# An antibody Fv against an Aeropyrum HMA domain-containing protein

Target sequence: MDNTVCGEACGAVVSMLESMGFTVSVSRESYATLTGGVARRDVVRGIRTSPQPAKVSVYLRGDGSIGKVHIFVRGSLGSPRLEALEEAGASVDEVDGDTIITVKRLRLEDLGGILAIVF

Starting Fv: VH: QVQLVQSGAEVKKPGASVKVSCKASGYTSDDDVYTWVRQAPGQGLEWMGWINPNNGKTNYAQRLQGRVTMTTDTSTSTAYMELRSLRSDDTAVYYCARLDNEIFFAPRPPPPPWGQGTLVTVSS VL: DIQMTQSPSSLSASVGDRVTITCRASQSISNLLNWYQQKPGKAPKLLISAASFLKSGVPSRFSGSGSGTDFTLTISSLQPDDFATYYCQQFLNGPSTFGQGTKLEIK

Structure prediction before any mutation:
Amino acid sequence: MDNTVCGEACGAVVSMLESMGFTVSVSRESYATLTGGVARRDVVRGIRTSPQPAKVSVYLRGDGSIGKVHIFVRGSLGSPRLEALEEAGASVDEVDGDTIITVKRLRLEDLGGILAIVF
Amino acid sequence: QVQLVQSGAEVKKPGASVKVSCKASGYTSDDDVYTWVRQAPGQGLEWMGWINPNNGKTNYAQRLQGRVTMTTDTSTSTAYMELRSLRSDDTAVYYCARLDNEIFFAPRPPPPPWGQGTLVTVSS
Amino acid sequence: DIQMTQSPSSLSASVGDRVTITCRASQSISNLLNWYQQKPGKAPKLLISAASFLKSGVPSRFSGSGSGTDFTLTISSLQPDDFATYYCQQFLNGPSTFGQGTKLEIK
Repeated sequence: MDNTVCGEACGAVVSMLESMGFTVSVSRESYATLTGGVARRDVVRGIRTSPQPAKVSVYLRGDGSIGKVHIFVRGSLGSPRLEALEEAGASVDEVDGDTIITVKRLRLEDLGGILAIVF
Repeated sequence: QVQLVQSGAEVKKPGASVKVSCKASGYTSDDDVYTWVRQAPGQGLEWMGWINPNNGKTNYAQRLQGRVTMTTDTSTSTAYMELRSLRSDDTAVYYCARLDNEIFFAPRPPPPPWGQGTLVTVSS
Repeated sequence: DIQMTQSPSSLSASVGDRVTITCRASQSISNLLNWYQQKPGKAPKLLISAASFLKSGVPSRFSGSGSGTDFTLTISSLQPDDFATYYCQQFLNGPSTFGQGTKLEIK
């Protein structure tokens, strides 16, 4: 069991996802990088089965900023939501009738806005 | 959406230098790394090196060590690749790409942006 | 220097065929290998990162596998849009090398 310390940014993400009905977990994960180093991230993952099945993964950098957000949602989103997500800088893909949303850069204070468009 | 626009084609004589620019526009991330790749006519891809715009660190192909310099200007979101002491076998299309350093996180991340390419012709 | 050897150098195939392209590293690179597709006059397109991670917008008929020294790119049912040149790229410890390329042509 990882003894992950949930810093201020991590705690804020956990609270936000829990308030939206997600069951949340935190882990520290390590990845090899293109430049030959190792990236270490606190990853906050939320899973929810109602009102619609969804998964959210928030990858936090060492300074507490959000490096990436990945969102899986069962089913497709309507055009107004897709347009709003694209205007907010998200990349949207459909896989087998489900929706995957990726945001590469995001300030912590803007996470709630992205989630509100989706959920 | 990030777009990369490179400077125009150049014709150079052996012994000269060339500096190709790669300007990023739209939404960009501090985690990205500029990678330079070239392709001689009818040949495969050759990795030239990368530069990390956040810390200025570089890594160059061993074949090009001593002849190549990569820099960035964060105020203009522009990367530069300078190749010195040009030879005829440096004739190639030069590409820049802005790659996520953590390129393989999570399923189906978007493909990275590439520049349109810059033809550099070295002839006497 | 880590050398990347692709096989075959060229391949003729028909629409609907299953196509396999291999890449061999001169030393273990774990899973730190990318696959690119390139069409004439265009920049390369990253299809697969870290041996097996498919990029958004890349058709599910593409898959990658392998670790260590031996890697494969598979197209399960070839489509007209898939005729291109394919490259592997290793990125162990920062420096990178491309394989020589595999040109996939219509039969």

The site is mostly β-strand, with a loop at Leu34 and Thr35 and charged residues including Arg41, Arg61, Lys68, Asp93, Lys104 and Arg105. Binder residues carry HC (heavy chain) or LC (light chain), and unprefixed residues are the target's. Numbering is sequential along each chain.

Nothing here is measured in a lab: the structures are predicted, and each effect is judged from the computed interface. Every step alters the incumbent, the best design so far, and is compared with it.

## CDR-H1, CDR-L2 and CDR-H2

Step 1, HC D32M/LC S56D, is strongly disfavored by the calculation. No reliable pose emerges. Methionine cannot replace the salt bridge from HC Asp32 to Lys104, and LC position 56, which only grazes Asp93, now brings a like charge near it. Either could be responsible, and neither is kept.

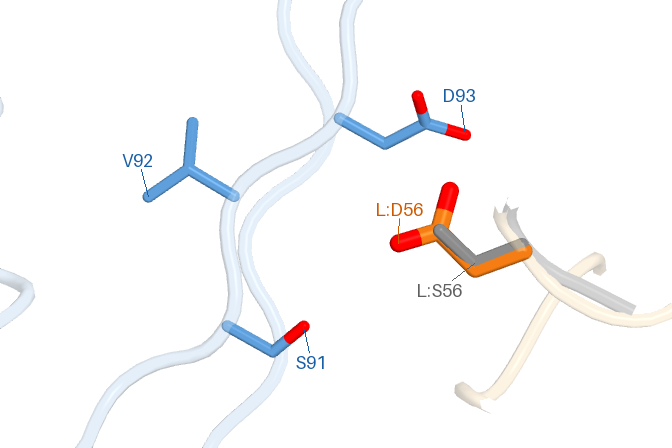
LC S56D overlaid on the earlier pose near Ser91, Val92 and Asp93, with the old side chain gray, the new one orange and the target blue. Only one of the repeated predictions is pictured each time, with dashes for its possible hydrogen bonds; the discussion ignores those that don't recur across predictions.

With HC N52L/N54Y in step 2, predicted affinity falls. Neither CDR-H2 asparagine touches the target consistently, yet the more hydrophobic variant cannot be placed with confidence. The contacts offer no explanation, and the starting design stays.

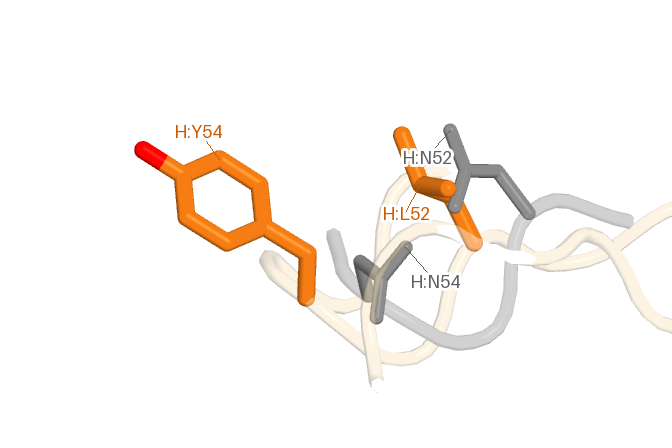
HC N52L/N54Y, with no target residue close enough to draw.

## CDR-H3 and the surrounding loops

Step 3, HC P109D, is favored by the calculation. The proline has no stable contact, whereas the aspartate lies against Lys68 and forms a salt bridge with it, replacing HC Asp100 as its partner. HC Val33 gains contact with Leu34, while HC Tyr27 loses its hydrogen bond to the Arg105 backbone and HC Asn101 leaves Thr33. Position 109 seems well placed to offer Lys68 a countercharge. This variant becomes the incumbent.

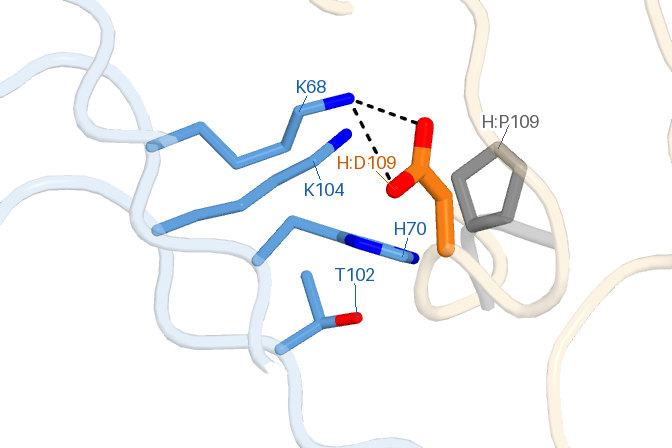
HC P109D with Lys68, His70, Thr102 and Lys104.

HC K57R, step 4, leaves predicted affinity about level. Neither basic side chain makes lasting contact from this CDR-H2 position, and the lysine stays.

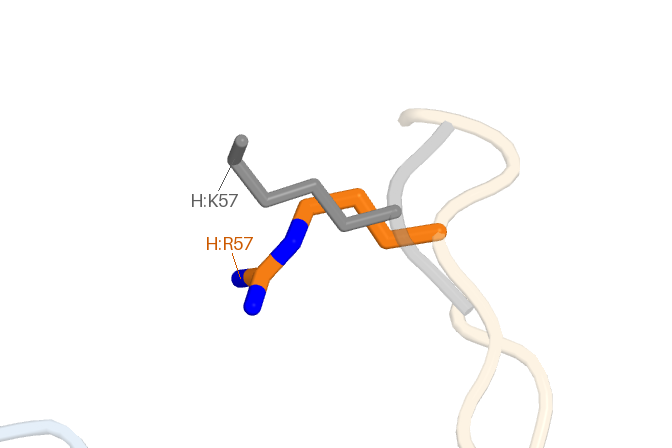
HC K57R, with no target residue within drawing range.

In step 5, LC G94L lowers predicted affinity. The CDR-L3 glycine brushes Leu34, Thr35 and Gly36; leucine only skims Leu34 and Thr35, although HC Ile103 gains packing on Leu34. The extra bulk makes no firm contact and may disturb the loop, so glycine remains.

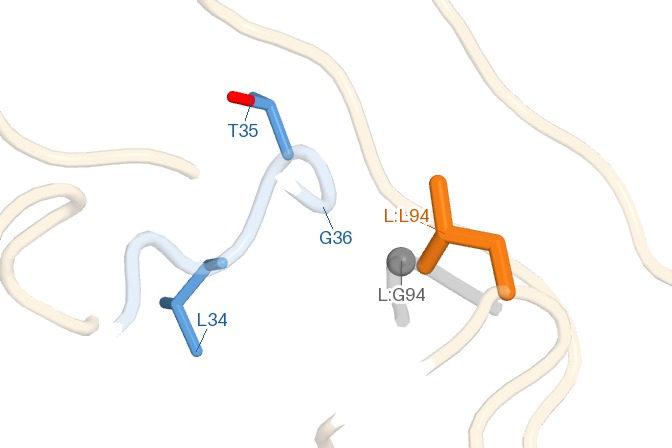
LC G94L beside Leu34, Thr35 and Gly36.

The calculation is indifferent to step 6, HC D100E. In the incumbent, this CDR-H3 aspartate pairs with Lys104 and Arg105. The longer glutamate rests against Lys104 and keeps that salt bridge alone, while HC Ile103 gains contact with Ala32. Either acid appears to suit this basic patch, and the change is not adopted.

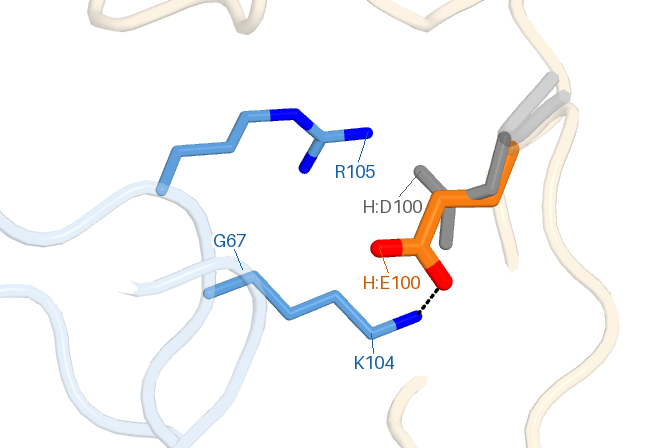
HC D100E with Gly67, Lys104 and Arg105.

Step 7, HC S29Y, barely moves predicted affinity. The CDR-H1 serine touches Arg105 and hydrogen-bonds to it. Tyrosine lies against both Lys104 and Arg105 and bonds to the Lys104 backbone instead. This looks like an even trade, and serine stays.

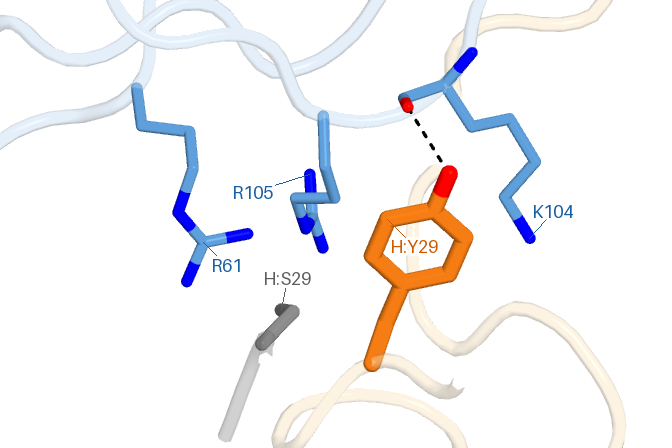
HC S29Y with Arg61, Lys104 and Arg105.

## Around Leu34 and Lys68

Predicted affinity rises in step 8, HC L99Y/LC F91V. These positions, in CDR-H3 and CDR-L3, pack against Leu34 both before and after. The new contacts appear nearby: HC Asn101 regains Thr33, and HC Ile103 settles on Ala32 and Thr33. Enlarging one side chain while shrinking the other may seat CDR-H3 better, but their contributions cannot be separated. Both enter the incumbent.

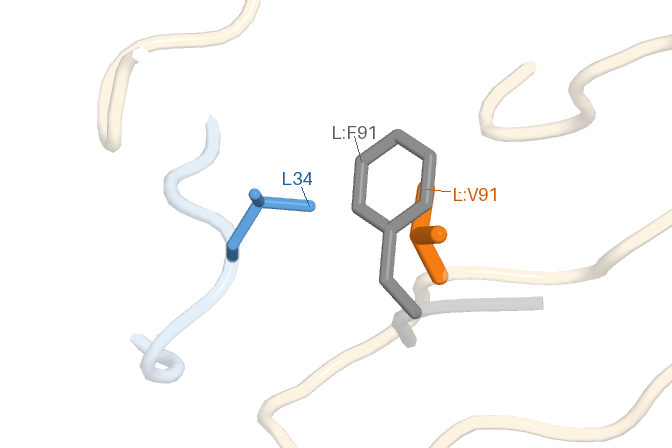
LC F91V beside Leu34.

Step 9, HC I103W/D109W, is heavily disfavored by the calculation. In the incumbent, HC Ile103 covers Ala32 through Leu34 and makes a backbone hydrogen bond with Ala32, while HC Asp109 pairs with Lys68 and hydrogen-bonds to Thr102. The variant has no dependable pose. Crowding by either tryptophan or the lost charge could explain this, and the pair is dropped.

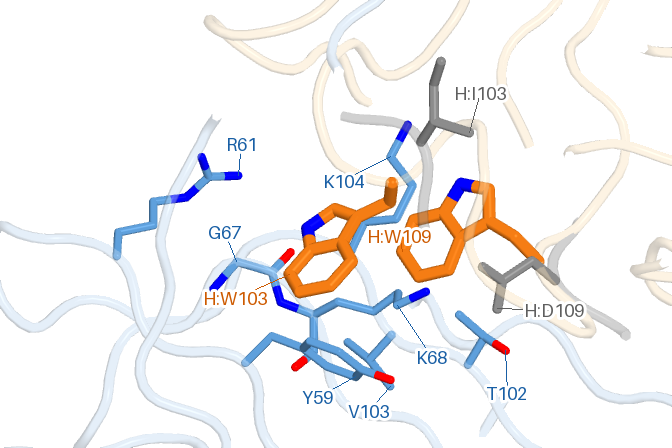
HC I103W/D109W overlaid on the earlier pose, with target residues including Tyr59, Lys68 and Thr102.

For LC G94A in step 10, predicted affinity falls. Alanine loses the glycine's light touch on Leu34 through Gly36, though HC Phe104 gains contact with Arg41. Since a methyl group is disfavored just as leucine is, the position probably depends on glycine's backbone freedom or close approach. Glycine is retained.

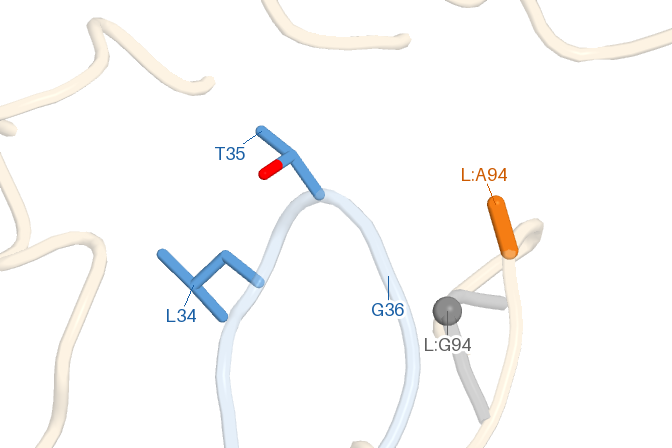
LC G94A near Leu34, Thr35 and Gly36.

Step 11, HC D109N, sends predicted affinity sharply down. Asparagine still hydrogen-bonds to Lys68, but the salt bridge, the packing there and the bond to Thr102 disappear. CDR-H3 also rearranges: HC Ile103 releases Ala32 and HC Asn101 leaves Thr33, while HC Phe104 picks up Thr33 and Leu34, and HC Phe105 meets Tyr59. The amide is nearly the same shape as the acid, which points to charge as the important feature. Aspartate stays.

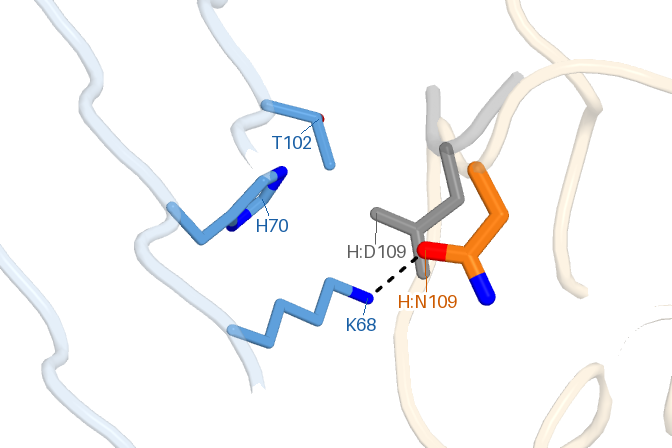
HC D109N with Lys68, His70 and Thr102.

The calculation favors step 12, HC F104H. The CDR-H3 phenylalanine sits against Tyr31, Tyr59 and Lys68. Histidine preserves that packing and adds a hydrogen bond to Lys68, although HC Ile103 loses Thr33. A polar ring plausibly suits a spot bordered by both tyrosines and a lysine. The change is carried forward.

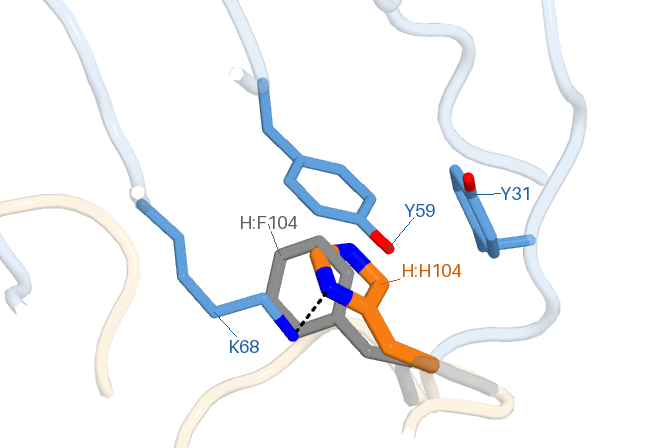
HC F104H among Tyr31, Tyr59 and Lys68.

## The Arg105 edge and Lys68

HC Y27D in step 13 is neutral in the calculation. The CDR-H1 tyrosine leans on Arg105, whereas the aspartate hydrogen-bonds to it through its own backbone, without a salt bridge. HC Asp30 also loses its pairing with Arg61. The ring seems replaceable, but the incumbent stands.

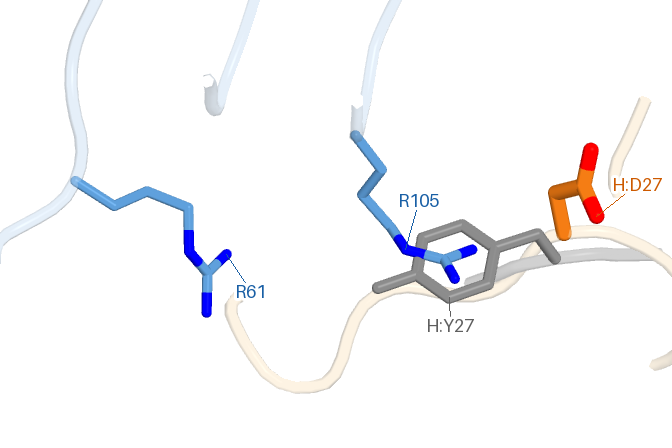
HC Y27D with Arg61 and Arg105.

Step 14, HC D109P, restores the starting residue, and predicted affinity falls steeply. Proline gives up the packing and salt bridge with Lys68 and merely grazes Thr102, while HC Ser29 loses Arg105. This again suggests that the negative charge matters, so the aspartate remains.

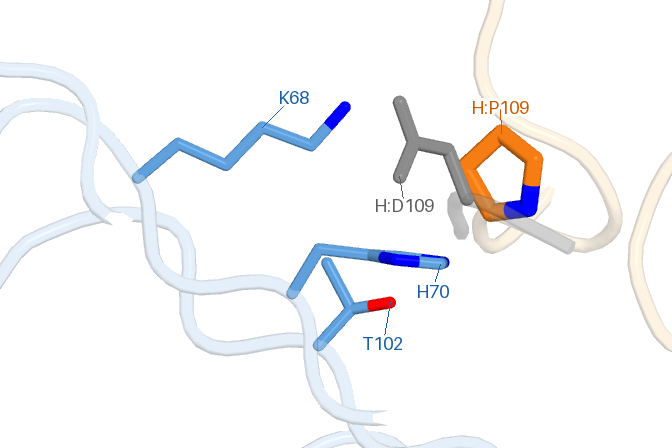
HC D109P with Lys68, His70 and Thr102.

Step 15, HC Y27S/D32I, is strongly disfavored by the calculation. HC Tyr27 packs against Arg105 and HC Asp32 now forms a salt bridge with it, but neither replacement holds a contact. HC Ser29 also leaves Arg105, HC Asp31 loses its pairing with Arg61, and HC Asn101 stops packing against Thr35. Step 1 removes the same aspartate, making it a suspect, but it is never changed alone. Neither change is kept.

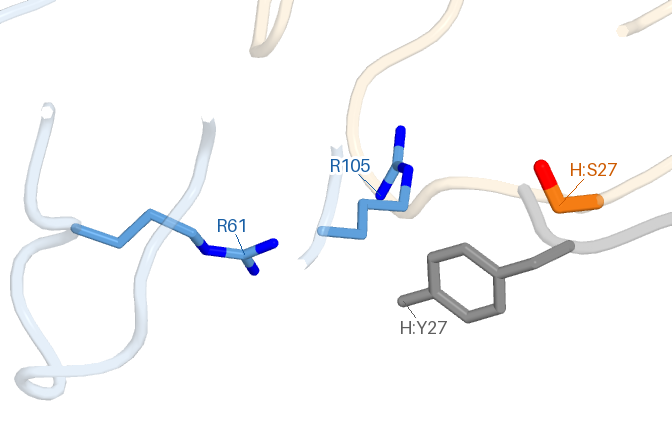
HC Y27S near Arg61 and Arg105.

## What the predictions favor

The best design is the incumbent from step 12, carrying HC L99Y/F104H/P109D and LC F91V. Its interface is confidently modelled, and its predicted affinity is far above the starting design's.

Final Fv: VH: QVQLVQSGAEVKKPGASVKVSCKASGYTSDDDVYTWVRQAPGQGLEWMGWINPNNGKTNYAQRLQGRVTMTTDTSTSTAYMELRSLRSDDTAVYYCARYDNEIHFAPRDPPPPWGQGTLVTVSS VL: DIQMTQSPSSLSASVGDRVTITCRASQSISNLLNWYQQKPGKAPKLLISAASFLKSGVPSRFSGSGSGTDFTLTISSLQPDDFATYYCQQVLNGPSTFGQGTKLEIK

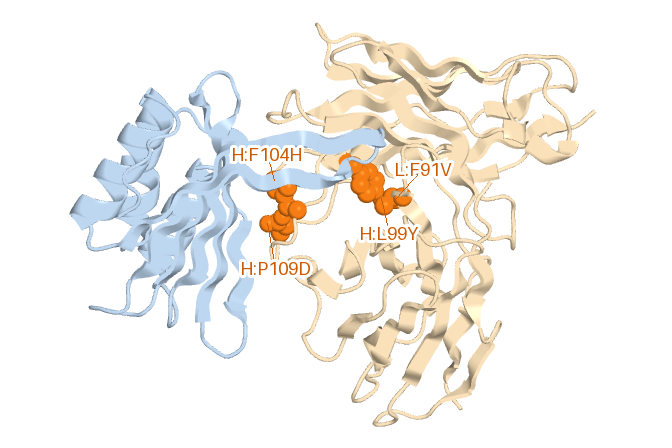
The final complex, with the target pale blue, the binder pale orange and side chains that differ from the start as orange spheres.

The predictions favor acids facing the target's basic residues. The firmest case is HC Asp109 at Lys68, supported by a polar ring at HC position 104. Either aspartate or glutamate at HC position 100 serves Lys104. In the model, HC Asp30, Asp31, Asp32 and Glu102 cover Arg41, Arg61 and Arg105, while HC Arg108 answers Asp93, though none is tested alone.

The Leu34 loop appears to want close packing and backbone hydrogen bonds. HC Tyr99, HC Ile103 and LC Val91 surround the leucine, while HC Asn101 and LC Gly94 bond to its backbone.

The calculations argue against neutralizing HC position 109 or adding a side chain at LC position 94. More tentatively, they discourage replacing HC Asp32 with a hydrophobic residue, placing tryptophans at HC positions 103 and 109, or making HC positions 52 and 54 more hydrophobic.